# Designing a minibinder for a DUF2017 domain

The site on this DUF2017 domain-containing protein from Verrucomicrobiota poses a mixed chemical problem. A strand and a loop offer backbone hydrogen bonds and charged side chains, while the neighbouring helices present methionines, leucines and phenylalanines. A binder has to satisfy the polar groups while covering the greasy ones.

All structures here are computed, and every change in binding is a prediction rather than a measurement.

Target sequence: MKRIEVKLSLDVVAPLLDIIKQAAESLGRTLAAPLAMTDLEPEFRDAWMGELKNGQASDLTVMLALFDGDFFAEGVITLDEVNAEPVVRACAAVRLRLRELYLKTFGDETLETSDVNMMDLEEPTRKAFMAYLFLATLQELIIQHLDESIIES

Starting binder: DTKKIVIVMFIDDNGKVKILSAEISLDATDEEAEELAKELVKENTDGDDGPDRIIMIVRITLD

Modelled complex:
């Protein structure tokens, strides 16, 4: 029964949730990671794309469910062995979408090192960058604490 | 096996985002954890309470 409980400052995180939710909803039936499928016949490509899109939608639903009634009442989200992998994948998808919508002018190295002057950014871009880093922190908590425990046991 | 961590994300005086963390006592209250987060910020920047500060109080249970 491994879990991570994260208590958040609700007033500060709520604006980030707006942009995270908008990014997740904007994916709709579009994969966050573009695919090159030059070697597949059209029928197999369409079926495989459908499976990937369904998986992404399911993962996004799991991630968004973290922000349920307990979150609005007490500011707590719970990560566990059941939701860990879907949440990691959903965070990755939303981070890619935030890059496409708000952060495309930044190179990969800049995003990885967070070498950005936040005061030079317009508010939507600054919020997107903060949301991007927040989701990265959730992924890191899962990878560091849930995956390592599985390996060591 | 349980441990507790405070993580703070903030914007420093140079406009850069910093993420700092520290392990805290399991007995620490949310208020004590928040005060430690504020101390971490002050020790690593000259800034006061900045906008967009995110404090995460993390309880990790490993069976």
């Amino acid at each position: 029964m491994k879990r991570i409980e994260v208590k958040l400052s609700l007033d500060v995180v709520a604006p980030l949730l707006d942009i995270i939710k908008q990014a997740a909803e904007s994916l709709g039936r579009t994969l966050a990671a573009p695919l090159a499928m030059t070697d597949l016949e059209p029928e197999f490509r369409d079926a495989w794309m459908g499976e990937l899109k369904n998986g992404q939608a399911s993962d996004l639903t799991v991630m968004l469910a973290l922000f349920d009634g307990d979150f609005f009442a007490e500011g707590v989200i719970t990560l566990d062995e059941v939701n860990a992998e879907p949440v990691v994948r959903a965070c990755a998808a939303v981070r890619l979408r935030l890059r496409e919508l708000y952060l495309k002018t930044f190179g990969d190295e800049t995003l990885e090192t967070s070498d950005v002057n936040m005061m030079d950014l317009e508010e939507p871009t600054r919020k997107a960058f903060m949301a991007y880093l927040f989701l990265a922190t959730l992924q890191e908590l899962i990878i560091q604490h849930l995956d390592e425990s599985i390996i060591e046991s | 096996d349980t441990k507790k961590i405070v993580i703070v994300m903030f914007i420093d005086d140079n406009g850069k985002v910093k993420i700092l963390s520290a392990e805290i006592s399991l007995d620490a209250t949310d208020e004590e954890a928040e005060e430690l987060a504020k101390e971490l910020v002050k020790e690593n920047t000259d800034g006061d309470d900045g906008p967009d500060r995110i404090i995460m109080i993390v309880r990790i249970t490993l069976d």

Each round mutates the parent, the best version of this 63-residue binder so far.

## Round 1

The binder gets leucine in place of Lys16 and valine in place of Asp30, which form salt bridges with target Asp115 and Lys7, respectively. The result is a far poorer predicted binder. Leu16 still lies against target Asp115 and Val116, but Val30 makes no lasting contact. Removing both charge pairs together may be the cost.

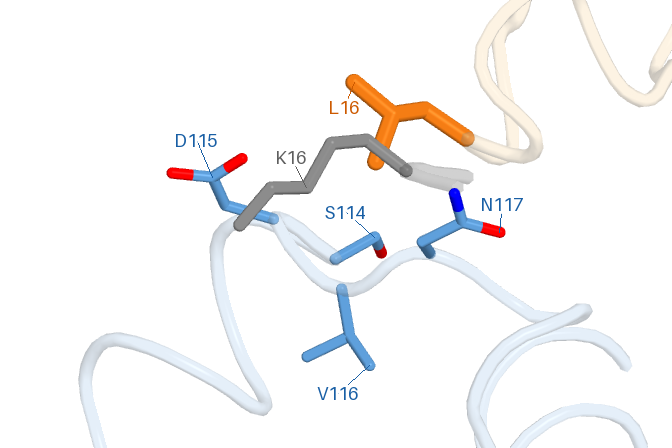
Leucine in place of Lys16 near target Asp115 and Val116, with the old side chain gray, the new one orange and target residues blue. These views use one predicted model apiece and draw its polar contacts as dashes; only those that persist from model to model count as bonds in the text.

## Round 2

The third strand takes isoleucine in place of Arg59, whose backbone pairs with target Glu5, and tyrosine in place of Ile60, which contacts target Ile4 and His145. By the model, binding becomes much less likely. The binder moves, pairing Ile59 with target Lys7, while Tyr60 hydrogen-bonds to target His145. The ring may be too bulky here despite its added contacts.

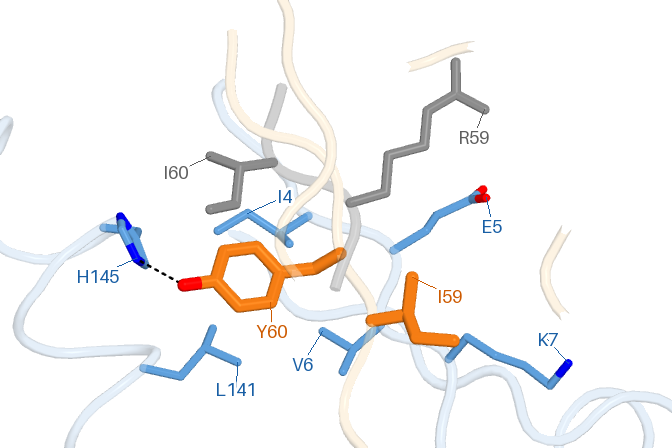
Isoleucine in place of Arg59 and tyrosine in place of Ile60 near target Lys7 and His145, with the old binder laid onto the new pose.

## Round 3

This round tries phenylalanine in place of Met9, which rests on target Met130 and Leu133, and serine in place of Asp63, which only grazes the target's N-terminus. The design is a better predicted binder and becomes the parent. In a shifted pose, Phe9 meets target Thr137, and the backbones of Ser63 and Arg59 pair with target Arg3 and Lys7. The ring may suit the helix face, or the new pairing may help; their effects cannot be separated.

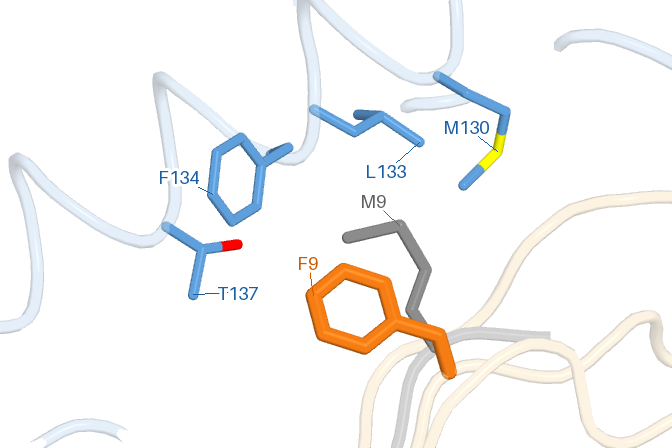
Phenylalanine in place of Met9 beside target Met130, Leu133 and Thr137.

## Round 4

Next come isoleucine in place of Val58, which touches target Leu8, and methionine in place of Arg59, which lies along target Lys7. Predicted binding is about the same, so the parent stays. Ile58 also reaches target Phe134, and Met59 keeps the backbone pairing while removing a like-charge encounter, neither to any evident benefit.

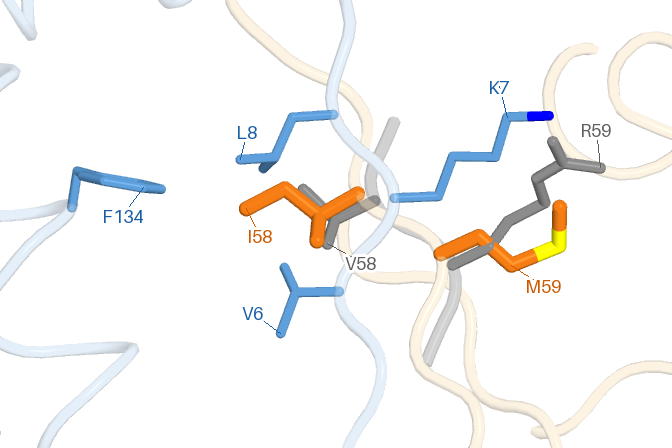
Isoleucine in place of Val58 and methionine in place of Arg59 by target Lys7, Leu8 and Phe134.

## Round 5

The mutations are proline in place of Ile7, which brushes target Thr137 and Leu141, and alanine in place of Leu62, which sits against target Ile4 and His145. This variant is far less likely to bind, by the model. Ala62 gives up that packing, and Ser63 loses its backbone bond to target Arg3. Proline, lacking an amide hydrogen, may also disturb the binder's first strand.

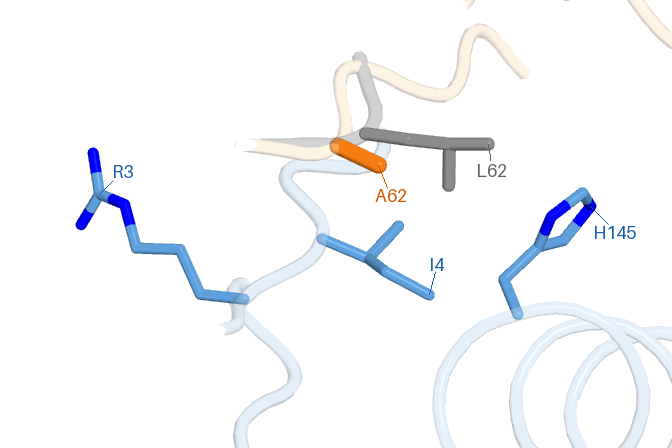
Alanine in place of Leu62 near target Arg3, Ile4 and His145.

## Round 6

The binder receives serine in place of both Asn14, hydrogen-bonded to target Asn117, and Gly15, paired with the backbone of target Met118. The prediction hardly moves, and the parent stands. Ser14 loses its bond, while Ser15 keeps the pairing and touches target Met119, possibly an even trade.

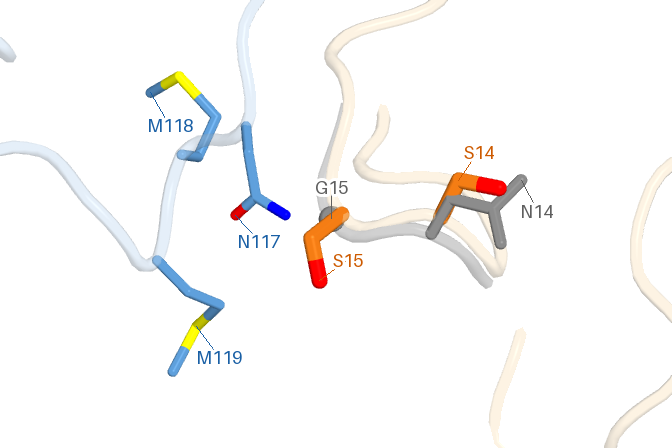
Serine in place of Asn14 and Gly15 beside target Asn117, Met118 and Met119.

## Round 7

Here the third strand has leucine in place of Met56, which covers target Ser9, Val12 and Val13, and asparagine in place of Ile60, which contacts target Val6 and Leu141. A much poorer predicted binder results. The pose changes, with Leu56 on target Val6 and Leu8, Asn60 on target Ile4, and Arg59 no longer paired with target Lys7. A polar amide probably suits the greasy surroundings of position 60 badly.

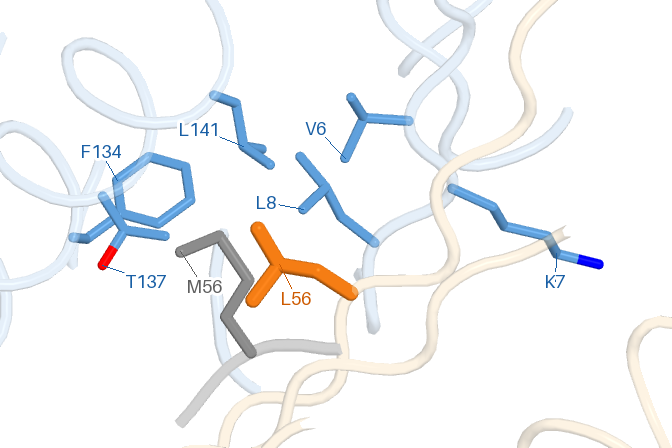
Leucine in place of Met56 near target Val6 and Leu8, with the old binder laid onto the new pose.

## Round 8

This variant carries lysine in place of Met56, the contact for target Ser9, Val12 and Val13, and glutamine in place of Arg59, the partner of target Lys7. The model makes it far less likely to bind. Gln59 preserves the backbone pairing, but Lys56 retains only target Val12. A charge against nonpolar surface is the likelier problem.

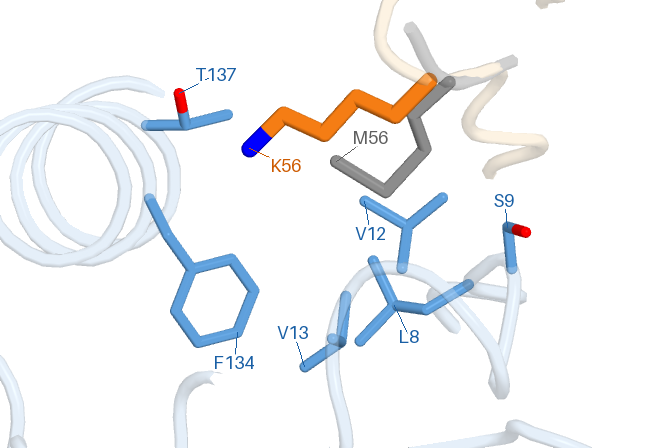
Lysine in place of Met56 by target Ser9, Val12 and Val13.

## Round 9

The round puts serine in place of Lys16, salt-bridged to target Asp115, and threonine in place of Ser63, paired with target Arg3. The design is about as likely to bind, by the model, and is not kept. Thr63 holds the pairing, and Ser16 hydrogen-bonds to the backbone of target Ser114 and Val116, apparently making up for the salt bridge.

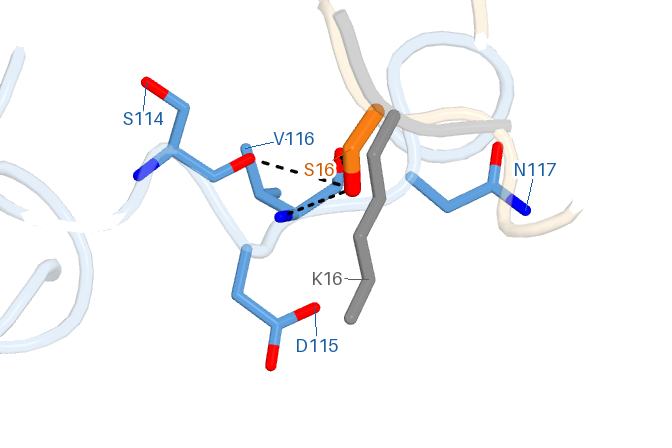
Serine in place of Lys16 beside target Ser114, Asp115 and Val116.

## Round 10

The binder takes aspartate in place of Ile55, which leans on target Met130, and tyrosine in place of Arg59, paired with target Lys7. It is a far poorer predicted binder. Asp55 hardly reaches the target, and Tyr59 pairs with target Glu5 instead. Losing a hydrophobic contact may let the strand slip, though the tyrosine could contribute.

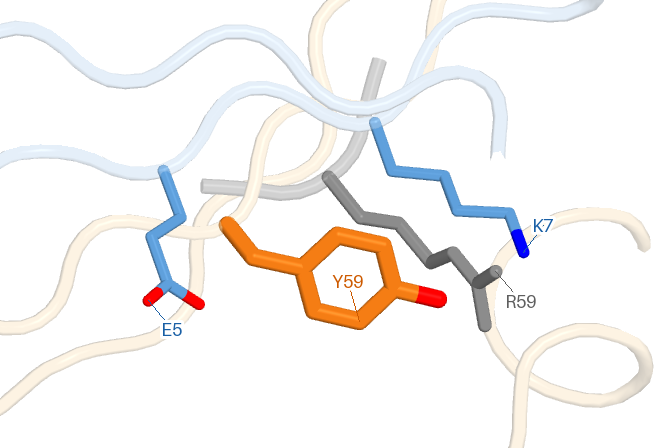
Tyrosine in place of Arg59 near target Glu5 and Lys7.

## Round 11

Now the mutations are serine in place of Phe9, which contacts target Thr137, and aspartate in place of Ser63, paired with target Arg3. Binding is much less likely, by the model. Asp63 keeps the pairing and adds a salt bridge to that arginine, whereas Ser9 has no stable contact. The missing ring is therefore the more plausible cause.

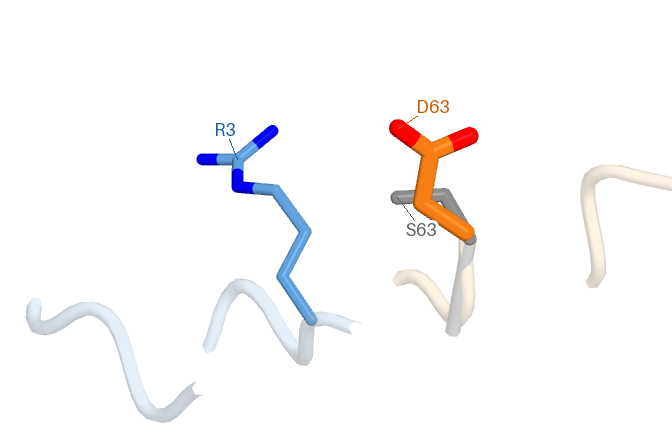
Aspartate in place of Ser63 beside target Arg3.

## Round 12

This design has isoleucine in place of Lys16, the charge partner of target Asp115, and methionine in place of Ile57, which skims target Lys7 and Ser9. It comes out a poorer predicted binder. Met57 stays peripheral, and Ile16 lies across target Asp115, Val116 and Asn117 without a salt bridge. Together with rounds 1 and 9, this suggests that position 16 prefers a polar side chain.

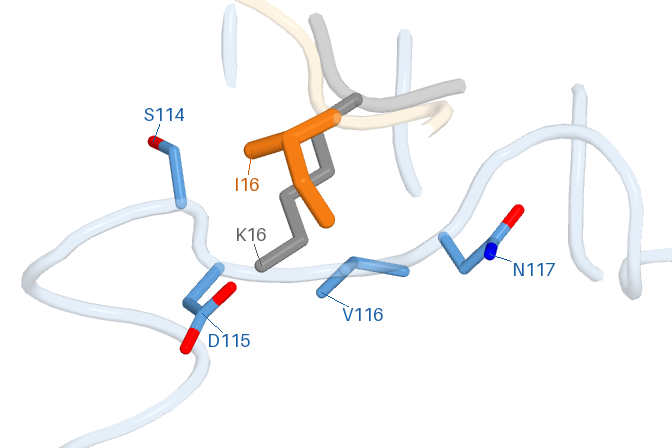
Isoleucine in place of Lys16 against target Asp115, Val116 and Asn117.

## Round 13

The third strand gets leucine in place of Met56, on target Ser9, Val12 and Val13, and histidine in place of Arg59, alongside target Lys7. Predicted binding is essentially unchanged, and the parent remains. Leu56 touches target Val12, and His59 maintains the backbone pairing. Since leucine is tolerated here, Asn60 looks the likelier source of the loss in round 7.

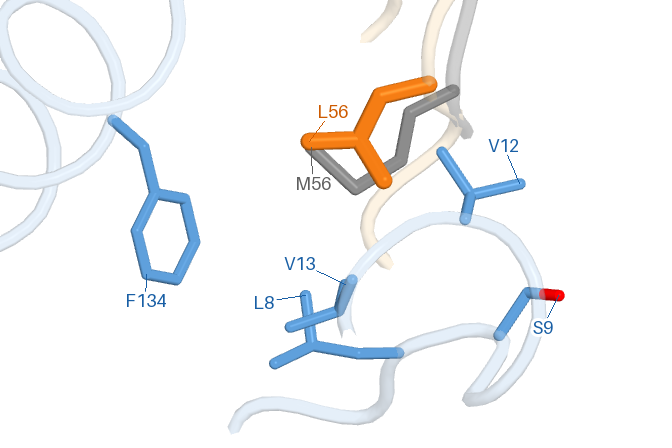
Leucine in place of Met56 by target Ser9, Val12 and Val13.

## Round 14

The round introduces threonine in place of Val17, nestled against target Met118 and Leu133, and phenylalanine in place of Leu62, on target Ile4 and His145. By the model, the design is less likely to bind. Phe62 keeps the same partners. Thr17 hydrogen-bonds to target Ser114 and Val116, but binder residues 14 to 16 lose their polar links to that loop. The hydroxyl may be reorganizing this edge unfavorably.

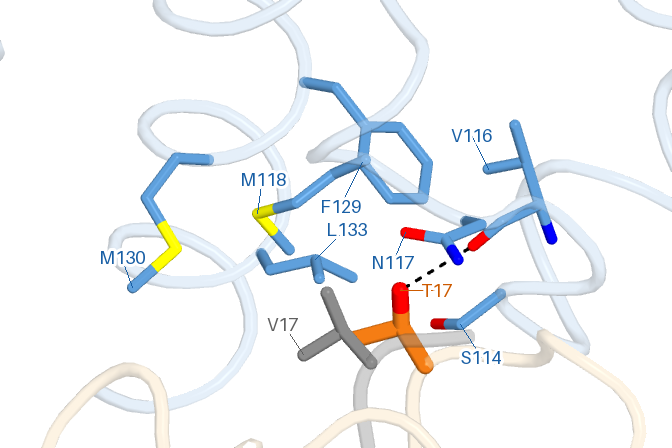
Threonine in place of Val17 among target Ser114, Val116, Met118 and Leu133.

## Round 15

The binder receives leucine in place of Asp1, which scarcely meets target Lys2, and tryptophan in place of Phe9, on target Thr137. It is neither a better nor a poorer predicted binder, and is set aside. Leu1 makes no steady contact, while Trp9 spreads over target Met130, Leu133, Phe134 and Thr137. The larger ring fits, but phenylalanine seems sufficient.

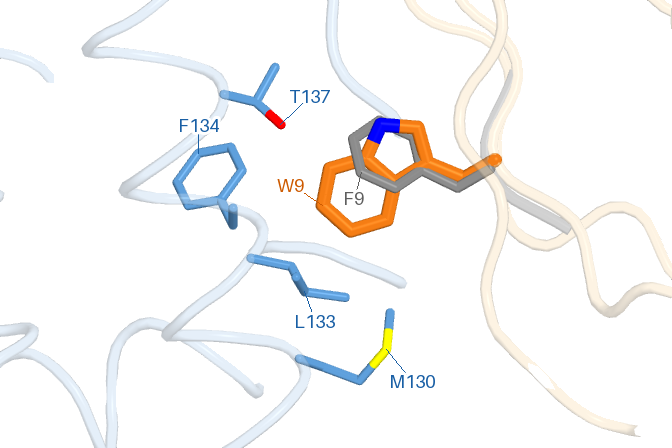
Tryptophan in place of Phe9 against target Met130, Leu133, Phe134 and Thr137.

## Round 16

Next are valine in place of Met56, over target Ser9, Val12 and Val13, and lysine in place of Ile60, against target Val6 and Leu141. The model finds binding far less likely. The binder shifts, moving Val56 to target Leu8 and Lys60 to target Ile4, and Arg59 loses its pairing with target Lys7. This resembles round 7, again suggesting that polarity at position 60 is costly.

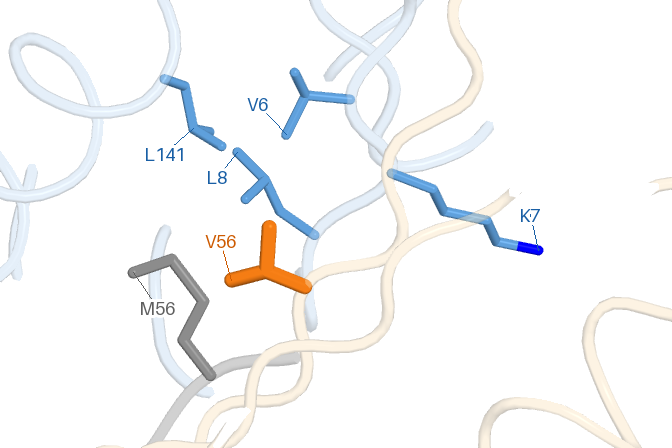
Valine in place of Met56 near target Val6 and Leu8, with the old binder laid onto the new pose.

## Round 17

This variant has serine in place of Asp1, at the fringe near target Lys2, and valine in place of Ile60, on target Val6 and Leu141. It is a better predicted binder and takes over as parent. Ser1 has no lasting contact, and Val60 retains target Leu141. Binder Ile7, Val17 and Ser63 gain contacts with target Leu141, Phe129 and His145, respectively. The smaller side chain may let the binder settle closer, although an effect of Ser1 is not excluded.

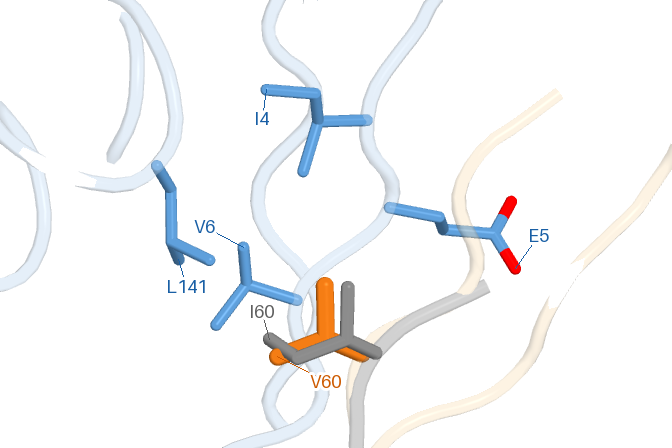
Valine in place of Ile60 near target Val6 and Leu141.

## Round 18

The mutations are aspartate in place of Asn14, bonded to target Asn117, and valine in place of Leu62, against target Ile4 and His145. Predicted binding stays level, and so the parent is retained. Both new residues preserve those contacts, suggesting that valine is large enough at position 62.

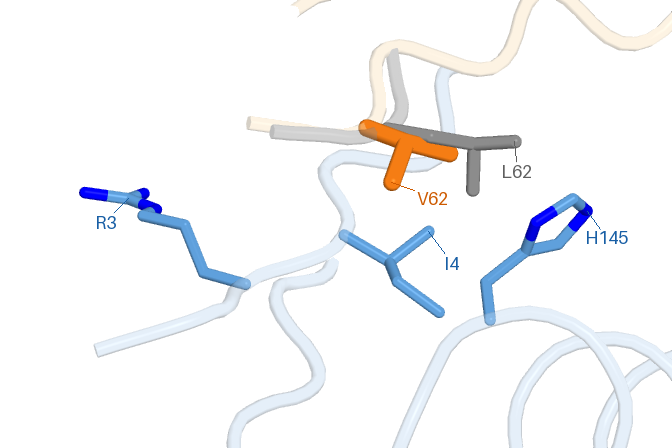
Valine in place of Leu62 beside target Ile4 and His145.

## Round 19

The binder takes asparagine in place of Gly15, paired with target Met118, and isoleucine in place of Val58, on target Leu8. By the model it is about as likely to bind, leaving the parent unchanged. Asn15 adds contact with target Met119 and Ile58 with target Phe134, but Asn14 loses its bond to target Asn117, perhaps offsetting the gains.

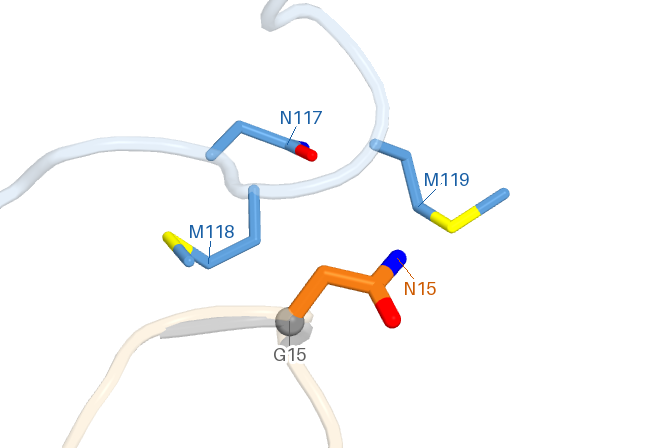
Asparagine in place of Gly15 near target Asn117, Met118 and Met119.

## What this target wants

The best design comes from round 17 and carries Ser1, Phe9, Val60 and Ser63. It is a far better predicted binder than the start, with a confidently modelled interface.

Final binder: STKKIVIVFFIDDNGKVKILSAEISLDATDEEAEELAKELVKENTDGDDGPDRIIMIVRVTLS

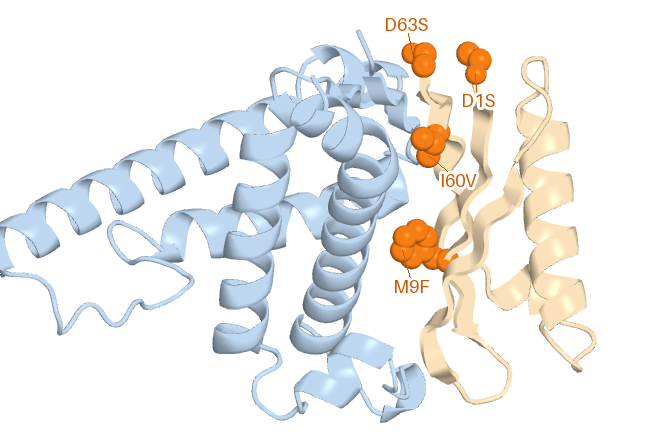
The final complex, with the target pale blue, the binder pale orange and side chains that differ from the start as orange spheres.

The predictions favor backbone pairing along two edges: binder residues 59, 61 and 63 with target Lys7, Glu5 and Arg3, and binder residue 15 with target Met118. Between them, they favor nonpolar packing. That means an aromatic ring at binder position 9 against the target helix bearing Leu133 and Thr137, valine at 17, isoleucine at 7 and 55, methionine or leucine at 56, valine or isoleucine at 58, a compact valine at 60, and leucine or valine at 62. Position 16 does best with lysine or serine facing the target loop, and the Asp30 salt bridge to target Lys7 seems worth keeping.

Because the mutations came in pairs, individual blame remains an inference. Still, the predictions argue against polar or charged side chains at binder positions 9, 17, 55, 56 and 60, a bulky ring at 60, a greasy residue at 16, proline at 7 and alanine at 62. Extra contacts alone are no guarantee of better predicted binding.